# Reshaping a minibinder's interface with a Campylobacter beta-lactamase

A tyrosine on one helix of a Campylobacter beta-lactamase gave this target site its character, offering a ring for nonpolar side chains to lean against and a hydroxyl for hydrogen bonding. Facing it was a minibinder of 69 residues in three helices. Every structure and binding outcome described here came from computational prediction, not measurement.

Target sequence: MRKIILAAILAAAAFGGNFEQATKIYLKKSDFENGARLFEKSCNDDKNAAGCYMAACLGEQGLSYNDDDDGGEKTFALYKKACDMGDMDGCTAVAAVYEGTILWQISQIDYEKAATLYEKACEGGVGEACYRAAAHHNGEYGGAKDPQKVRKYYSLACDHKDSQGCYMLAQGYEKGEQDMKKAMDIYGTSCDYGYTEGCVKFRELVKKTK

Starting binder: MKLSEEELVELAQQATKELKRALKKHGGHLSIDQRGDFFNSFIERHGVEDPVELYQHFVVIQAVFRKLA

Folding the sequences together gives this model.
Amino acid sequence: MRKIILAAILAAAAFGGNFEQATKIYLKKSDFENGARLFEKSCNDDKNAAGCYMAACLGEQGLSYNDDDDGGEKTFALYKKACDMGDMDGCTAVAAVYEGTILWQISQIDYEKAATLYEKACEGGVGEACYRAAAHHNGEYGGAKDPQKVRKYYSLACDHKDSQGCYMLAQGYEKGEQDMKKAMDIYGTSCDYGYTEGCVKFRELVKKTK
Amino acid sequence: MKLSEEELVELAQQATKELKRALKKHGGHLSIDQRGDFFNSFIERHGVEDPVELYQHFVVIQAVFRKLA
């Protein structure tokens, strides 16, 4: 416990300024309200995208300082600011708002914008965003299906070690192209990344190829 | 039993440590479902009566560590 917290505080020193102080206050003093205030200062005064993201996270979880409760509008604005400054976790959060997954009370649902932002975050290395982008292109949110994009984004999800993305990619090879060797290899990768269903499918295909 | 805010943060830090050990076993990233299963197991083992606030702190601590990595 203390070893992990000390490492986090040392890593926060590389950021410096309000972000470092916010991290120390939250982790060492359990002062999440003043921590949230300092993360926001890091965002606004230090132009630190990670500060914007952290201030939004605290706001989303109801752990921010006693701001006027606007139903999540400030939190959404902070996620958007993080995204605009290049924080891909911020972009993923903005996409989740447009998807209706978080902050649903602000009524910002727009599945086309959600898919676009998940794609951006995916290409920026966020594996979960890749998985969600593929779901949108697979018609799960009412849009037209695009099998080429589904394949692309599950492949990227797997490249970023999203075990469910690997599983879905393998399933496409098994059921669509009926390439059992390739499906088995990718189910094995899904299993290695910790997805139990991938382990089951891998063993089933190993038995069939023996 | 209701936990103080300090106790909630400390317990969320303990959950983070245990998750980090689990991540070493898998060699990758846990899915949302797997993280949820981990958290449900954690709250059962520690007899947590008020898991919503613990989860809120757990999420924020994960976010902090993600930015520091």

In the starting model, His57, Val60 and Ile61 of the binder's third helix gathered around that tyrosine, Tyr26. Farther along, binder Arg66 and Lys67 met an acidic patch formed by target Asp87 and Asp89. The binder's first helix lay along the target's N-terminal region, and the following loop reached target Lys161 and Gln164. Each variant was made from the best design so far, the incumbent, and compared with it.

## The first helix and the surface around target Tyr26

The predicted effect of K20L on binding was neutral. Lys20, in the binder's first helix, had only grazed target Ile4, and leucine found no lasting partner. A hydrophobic side chain pays off when it is buried, and the target apparently offered it little cover here. The starting design remained the incumbent.

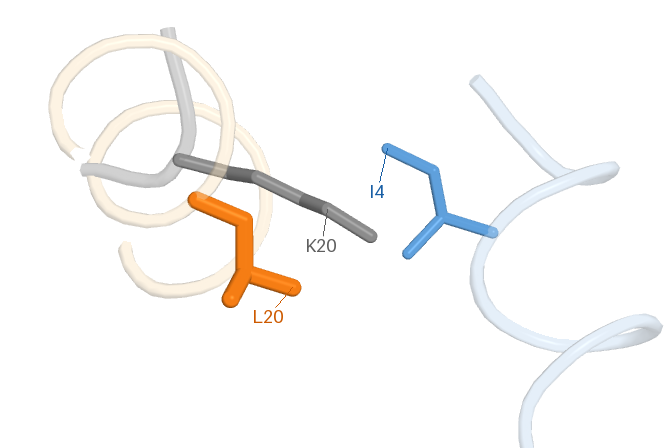
K20L is shown beside target Ile4, with the old side chain in gray, the new one in orange and the target in blue. Each close-up shows one of several predicted models, with close polar atoms joined by dashes; only those that persist from model to model count as bonds in the text.

E5D/E6A/V60I was expected to raise affinity and became the incumbent. In the first helix, the shorter Asp5 still rested against target Phe32, and Ala6 brushed target Ser30 as glutamate had. In the third helix, Ile60 kept target Tyr26, Leu58 and Gln61 and added Cys57, while binder Gln13 and Ile61 settled against target Leu27. Closer packing was a plausible explanation, but this variant alone could not show which mutation helped.

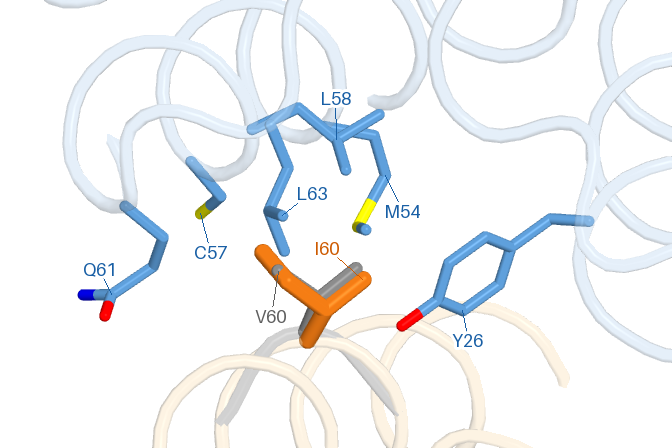
V60I is shown among target Tyr26, Cys57, Leu58 and Gln61.

In the L30Q/S31A/H57I variant, modelled binding was far weaker, and the binder could not be placed reliably. His57 had hydrogen-bonded to target Tyr26 while touching Phe32 and Leu63, and an isoleucine side chain cannot form that bond. In the loop, Leu30 had met target Gly194 and Ser31 had met target Gln164, so the damage could have arisen in either region.

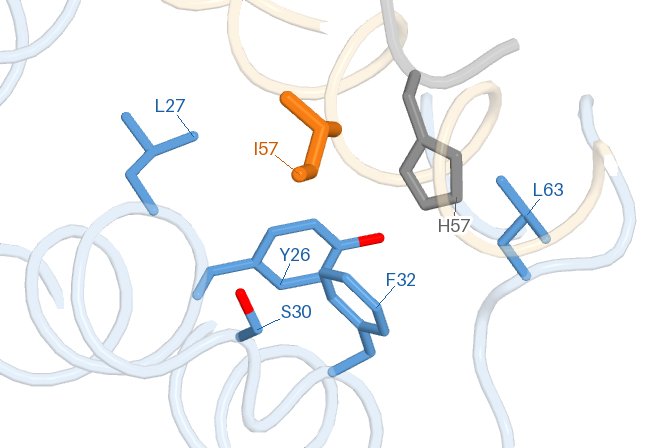
H57I is shown with target Tyr26, Phe32 and Leu63.

The computed effect of I60V, judged against the incumbent, was an improvement. The restored valine touched the same target residues as isoleucine, including Cys57. Binder Val9 gained target Tyr26, while binder Gln34 lost target Tyr195. These contacts did not clearly explain the gain, though the smaller side chain may have fitted more comfortably. This variant became the incumbent and differed from the start only by E5D/E6A, so that pair, rather than V60I, evidently accounted for the earlier advance.

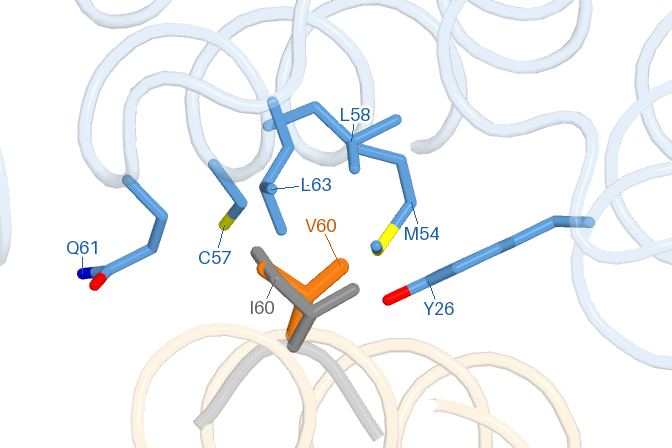
I60V is shown among target Tyr26, Cys57, Leu58 and Gln61.

## The third helix and its flanks

D5Q/G27L/I61V/V64K was expected to lower affinity sharply, and no dependable complex emerged. Binder Val64 had lain against target Met54, so lysine brought a charge to a nonpolar contact. I61V trimmed a side chain that met target Tyr26 and Leu27, D5Q altered the partner of target Phe32, and G27L replaced a flexible loop glycine near target Lys161. Any of these could have contributed.

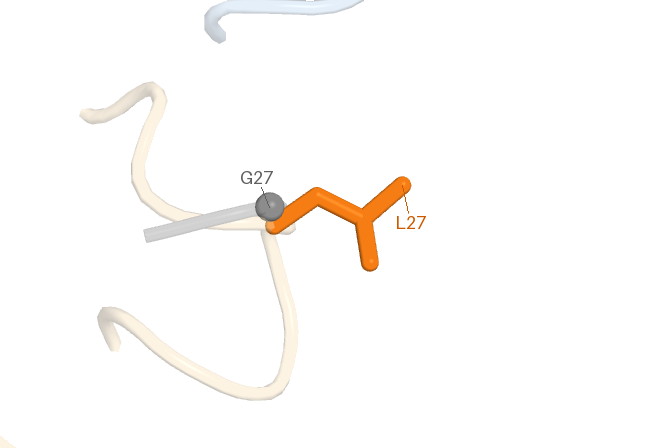
G27L is shown with the variant laid onto the earlier design's pose, where no target residue was close enough to draw.

With K17Q/D33F/Q56I, predicted binding was much weaker, and the binder's position became uncertain. Lys17 had touched target Ile4, while Asp33, in the second helix, had no regular partner. Binder Gln56 had rested against target Gln61, a polar neighbour that may have suited a flexible amide better than a branched hydrocarbon, although that mutation was not tested alone.

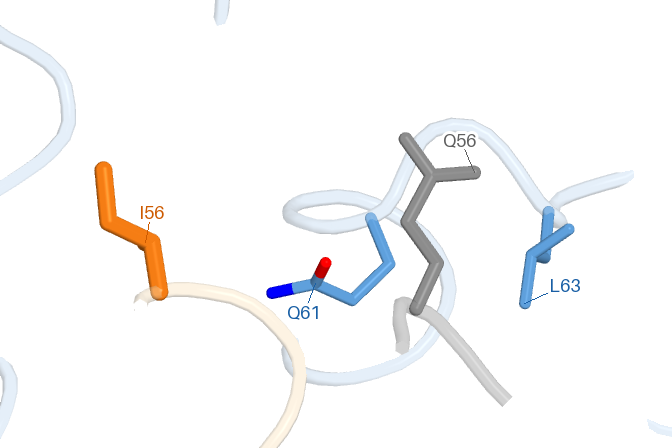
Q56I is shown near target Gln61 and Leu63, with the variant overlaid on the earlier design's pose.

V9I/Q14E/F65E had a roughly neutral predicted effect and was not kept. In the first helix, Ile9 added target Leu27 to valine's contacts with Tyr26 and Ser30, and position 14 stayed off the interface. In the third, Glu65 gave up phenylalanine's contact with target Ala8. Binder Leu30 and Gln34 picked up target Gly194 and Tyr195, respectively, so small gains and losses may have cancelled.

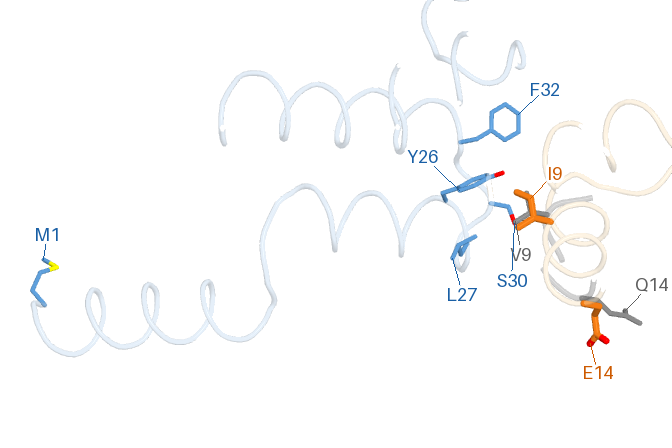
V9I/Q14E is shown with target Met1, Tyr26, Leu27, Ser30 and Phe32.

L30M/D33M/Q56V was expected to reduce affinity greatly and yielded no trustworthy arrangement of the chains. Binder Leu30 had only skimmed target Tyr193, and Asp33 had made no stable contact. Once again a branched nonpolar residue replaced Gln56 beside target Gln61, but once again binder Asp33 lost its charge too, leaving the explanations entangled.

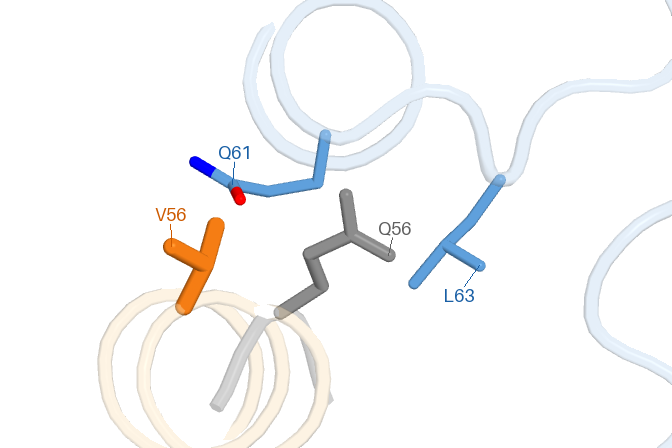
Q56V is shown near target Gln61 and Leu63, with the variant placed on the earlier design's pose.

## The binder's loop and the surface around target Met54

In the K20L/H29Q/I32K/I43V variant, modelled binding was stronger, and all four mutations passed into the new incumbent. Where loop residue His29 had leaned on target Lys161, Gln29 formed backbone-to-backbone hydrogen bonds with target Lys161 and Ser163. Binder Ser31 gained a hydrogen bond to target Gln164, and Gln34 regained target Tyr195. In the second helix, Lys32 lightly touched target Ile102 and the oppositely charged Glu128, while Leu20 and Val43 had no steady partners. Because Gln29 bonded through its main chain, a better-seated loop seemed a likely explanation, though no single mutation could be credited.

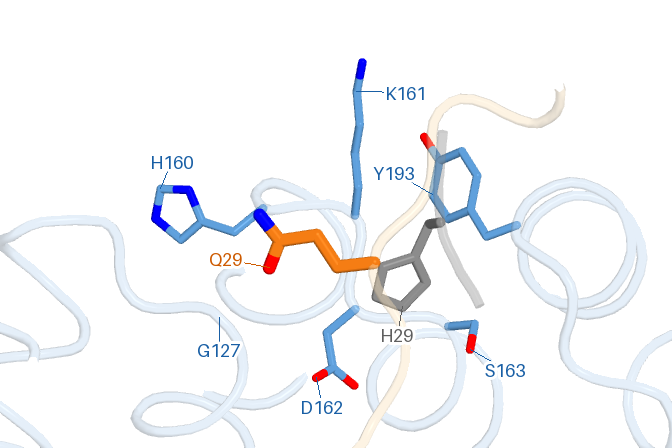
H29Q is shown with target His160, Lys161, Asp162 and Ser163.

The predicted effect of V9I/H26V/V64L was a reduction in binding. Leu64 kept target Met54 and reached Phe19, Leu27 and Phe39, but lost Tyr26. Ile9 lost target Leu27, and Val26, in the first helix, retained only a faint touch on target Asp192. Binder Lys67 also slipped away from target Phe19 and Met54, suggesting that new hydrophobic contacts came at the expense of existing ones.

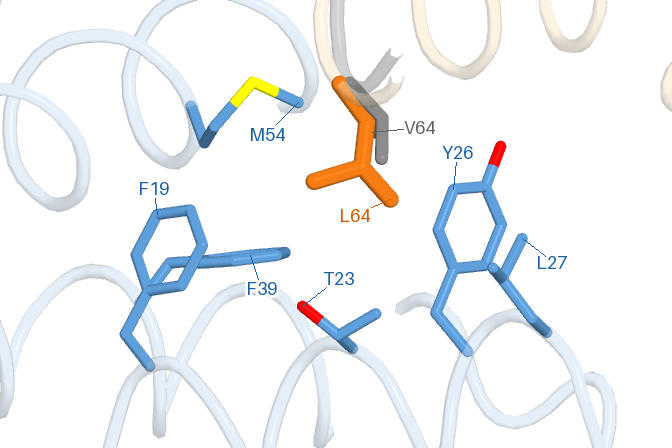
V64L is shown among target Phe19, Tyr26, Leu27, Phe39 and Met54.

## The acidic patch

A6H/G27S/K67L was expected to weaken affinity severely. Binder Lys67 had done two jobs, laying its long hydrocarbon stem along target Phe19, Ala50, Tyr53 and Met54 while its charged tip formed salt bridges with Asp87 and Asp89. Leucine preserved much of the packing but neither bridge. Their loss was the likeliest cause, and the decline came even though His6 gained a hydrogen bond to target Ser30 and Ser27 settled against target Tyr193.

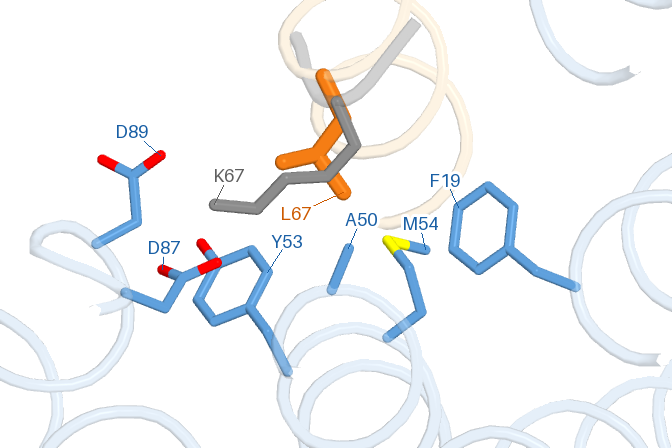
K67L is shown with target Tyr53, Met54, Asp87 and Asp89.

For H26N/V59S/R66G/K67L, computed binding was far weaker, with no reliable placement. The variant removed both positive side chains facing the acidic patch, including Arg66, which had paired with target Asp89. Glycine also tends to destabilize helices, and Ser59 offered less surface than valine to target Gln61. Binder His26 had made only glancing contacts, so the third-helix mutations were the stronger suspects.

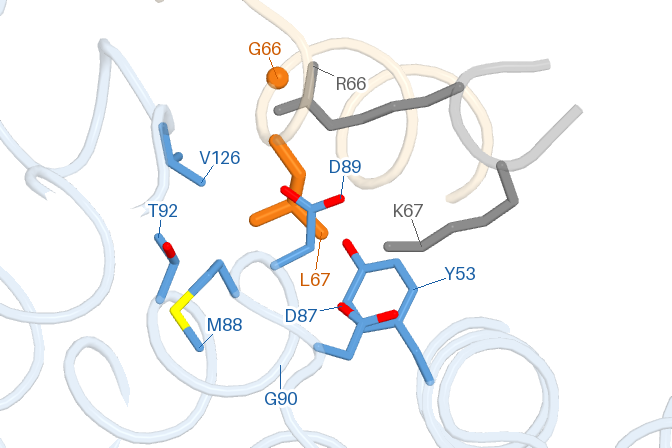
R66G/K67L is shown near target Tyr53, Asp87 and Asp89, with the variant laid onto the earlier design's pose.

## The rim near target Tyr193 and its neighbours

H26V alone was neutral in its predicted effect. Valine rested against target Tyr193, where histidine had merely grazed Asp192 and Tyr193. The firmer contact brought no evident benefit, and the incumbent stayed.

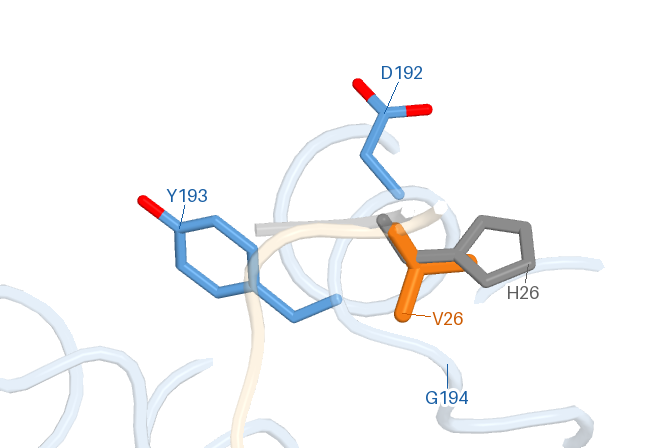
H26V is shown beside target Asp192, Tyr193 and Gly194.

A6T/G27Y/Q56T/I61Y was expected to cause a large drop in affinity and left the complex poorly defined. Binder Ile61 had fitted against target Tyr26 and Leu27, where an aromatic ring may have been awkward to accommodate. Thr56 shortened the side chain facing target Gln61. Ala6 and Gly27 had scarcely met the target, though replacing glycine could also have reshaped the loop.

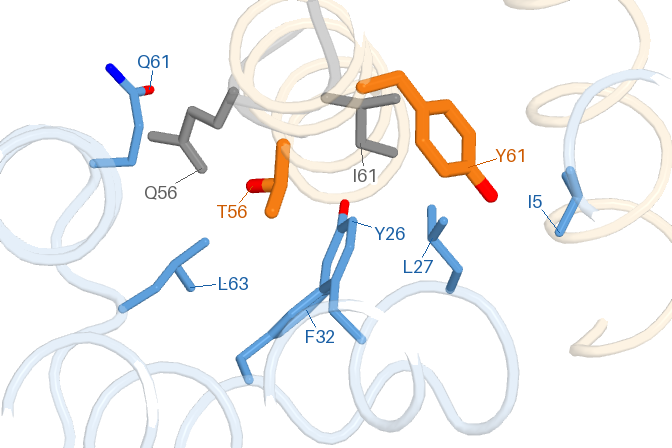
Q56T/I61Y is shown with target Tyr26, Leu27, Gln61 and Leu63.

In the Q13Y/H26N/S31Y/L68Y variant, predicted binding was much weaker. Tyr13 still touched target Leu27 but lacked glutamine's hydrogen bond to its backbone. Tyr31 exchanged serine's hydrogen bond to target Gln164 for contact with Glu128 and Asp162. Asn26 met target Tyr193, and Tyr68, near the binder's C-terminus, met target Ile9, Phe19 and Thr23. Meanwhile, binder Val9 and Val64 lost target Tyr26, and Gln34 lost target Tyr195. Added aromatic bulk apparently could not make up for the lost hydrogen bonds and disturbed packing.

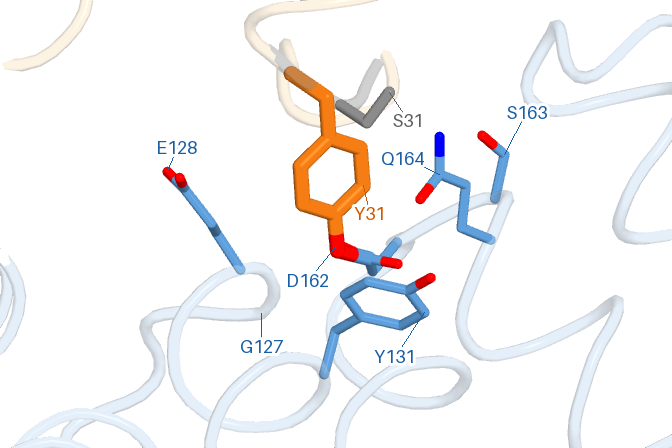
S31Y is shown among target Glu128, Asp162 and Gln164.

## The nonpolar face and the edge at target Glu128

The modelled effect of K32A/G36K/V64L was about neutral, so it was not carried forward. In the second helix, Ala32 just reached target Glu128, and position 36 remained out of contact. Leu64 again traded target Tyr26 for Phe19, Leu27 and Phe39, while binder Ala63 and Arg66 lost packing against target Met54 and Asp89, respectively. Leucine could thus be tolerated here, but neither variant carrying it improved on the incumbent.

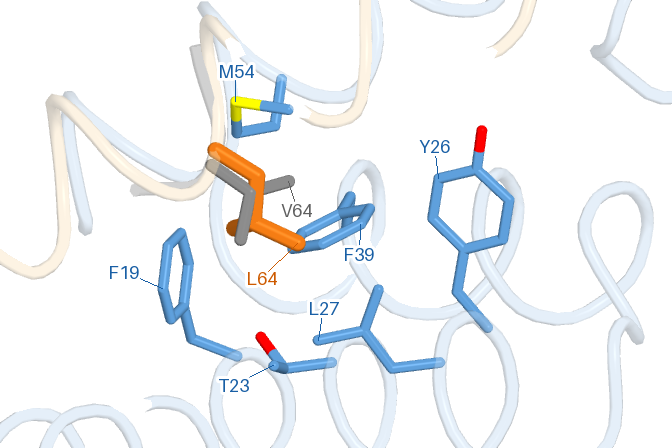
V64L is shown with target Phe19, Tyr26, Leu27, Phe39 and Met54.

V9S/I61W/K67V was expected to lower affinity drastically, and no convincing bound structure resulted. Ser9 put a small polar group where valine had met target Tyr26, Leu27 and Ser30, and Trp61 brought a large ring to the same surface. Val67 could not form salt bridges with the acidic patch. Each mutation was a credible cause.

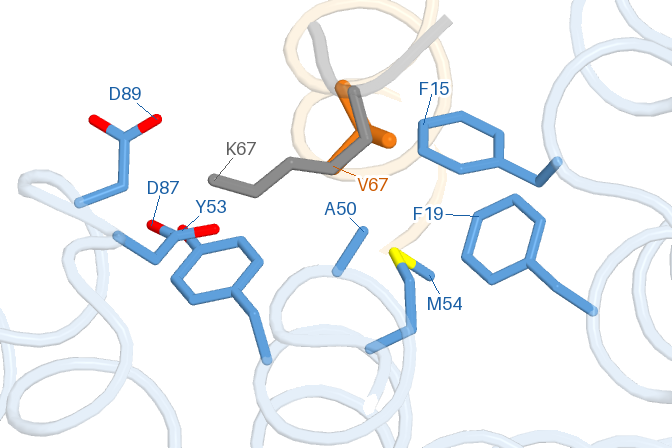
K67V is shown with target Phe19, Tyr53, Met54, Asp87 and Asp89.

With Q29Y, computed binding was about as strong as in the incumbent, which was retained. Tyr29 kept the backbone hydrogen bond to target Lys161, lost the one to Ser163, and used its side chain to hydrogen-bond with Glu128 and touch Asp162. Binder Leu68 gained target Ala8 and Ala12, while Lys67 lost target Phe19. The exchanges appeared to balance.

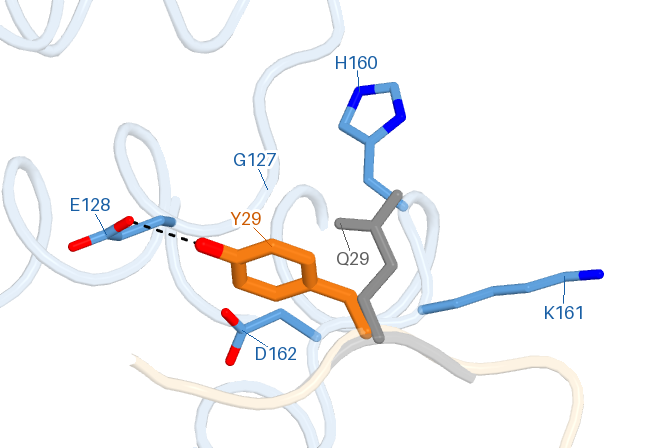
Q29Y is shown with target Glu128, Lys161 and Asp162.

## The whole interface

The best design overall carried E5D/E6A/K20L/H29Q/I32K/I43V. It was predicted to bind far better than the start, and its interface was modelled with confidence.

Final binder: MKLSDAELVELAQQATKELLRALKKHGGQLSKDQRGDFFNSFVERHGVEDPVELYQHFVVIQAVFRKLA

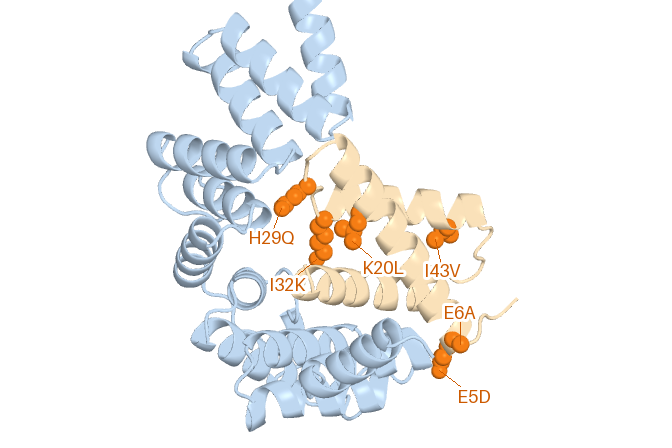
The final complex is shown with the target in pale blue, the binder in pale orange and the side chains that differ from the start as orange spheres.

The predictions favored compact nonpolar side chains at binder positions 9, 60, 61 and 64, around target Tyr26, Leu27 and Met54, with valine preferred to isoleucine at 60. Alongside them, the best design kept His57 hydrogen-bonded to target Tyr26 and Gln56 against target Gln61. At the acidic patch, the models favored long, positive side chains: Arg66 and especially Lys67. Polar contacts completed the interface, joining Gln13 to the backbone of target Leu27, the backbone of residue 29 to target Lys161 and Ser163, Ser31 to target Gln164, and Arg35 to target Glu128.

Binder positions 20, 26 and 29 tolerated the single mutations tried. The predictions disfavored variants that replaced Gln56, His57, Ile61 or Lys67, put a charge at 64, or traded the hydrogen bonds at 13 and 31 for bulk. Variants altering Gly27, Leu30 or Asp33 also fared poorly. All of these warnings came from combined mutations, so they applied more firmly to the overall pattern than to any one position. That pattern favored a close nonpolar fit around the target's tyrosine, positive charge facing its aspartates, and a loop able to keep its hydrogen bonds.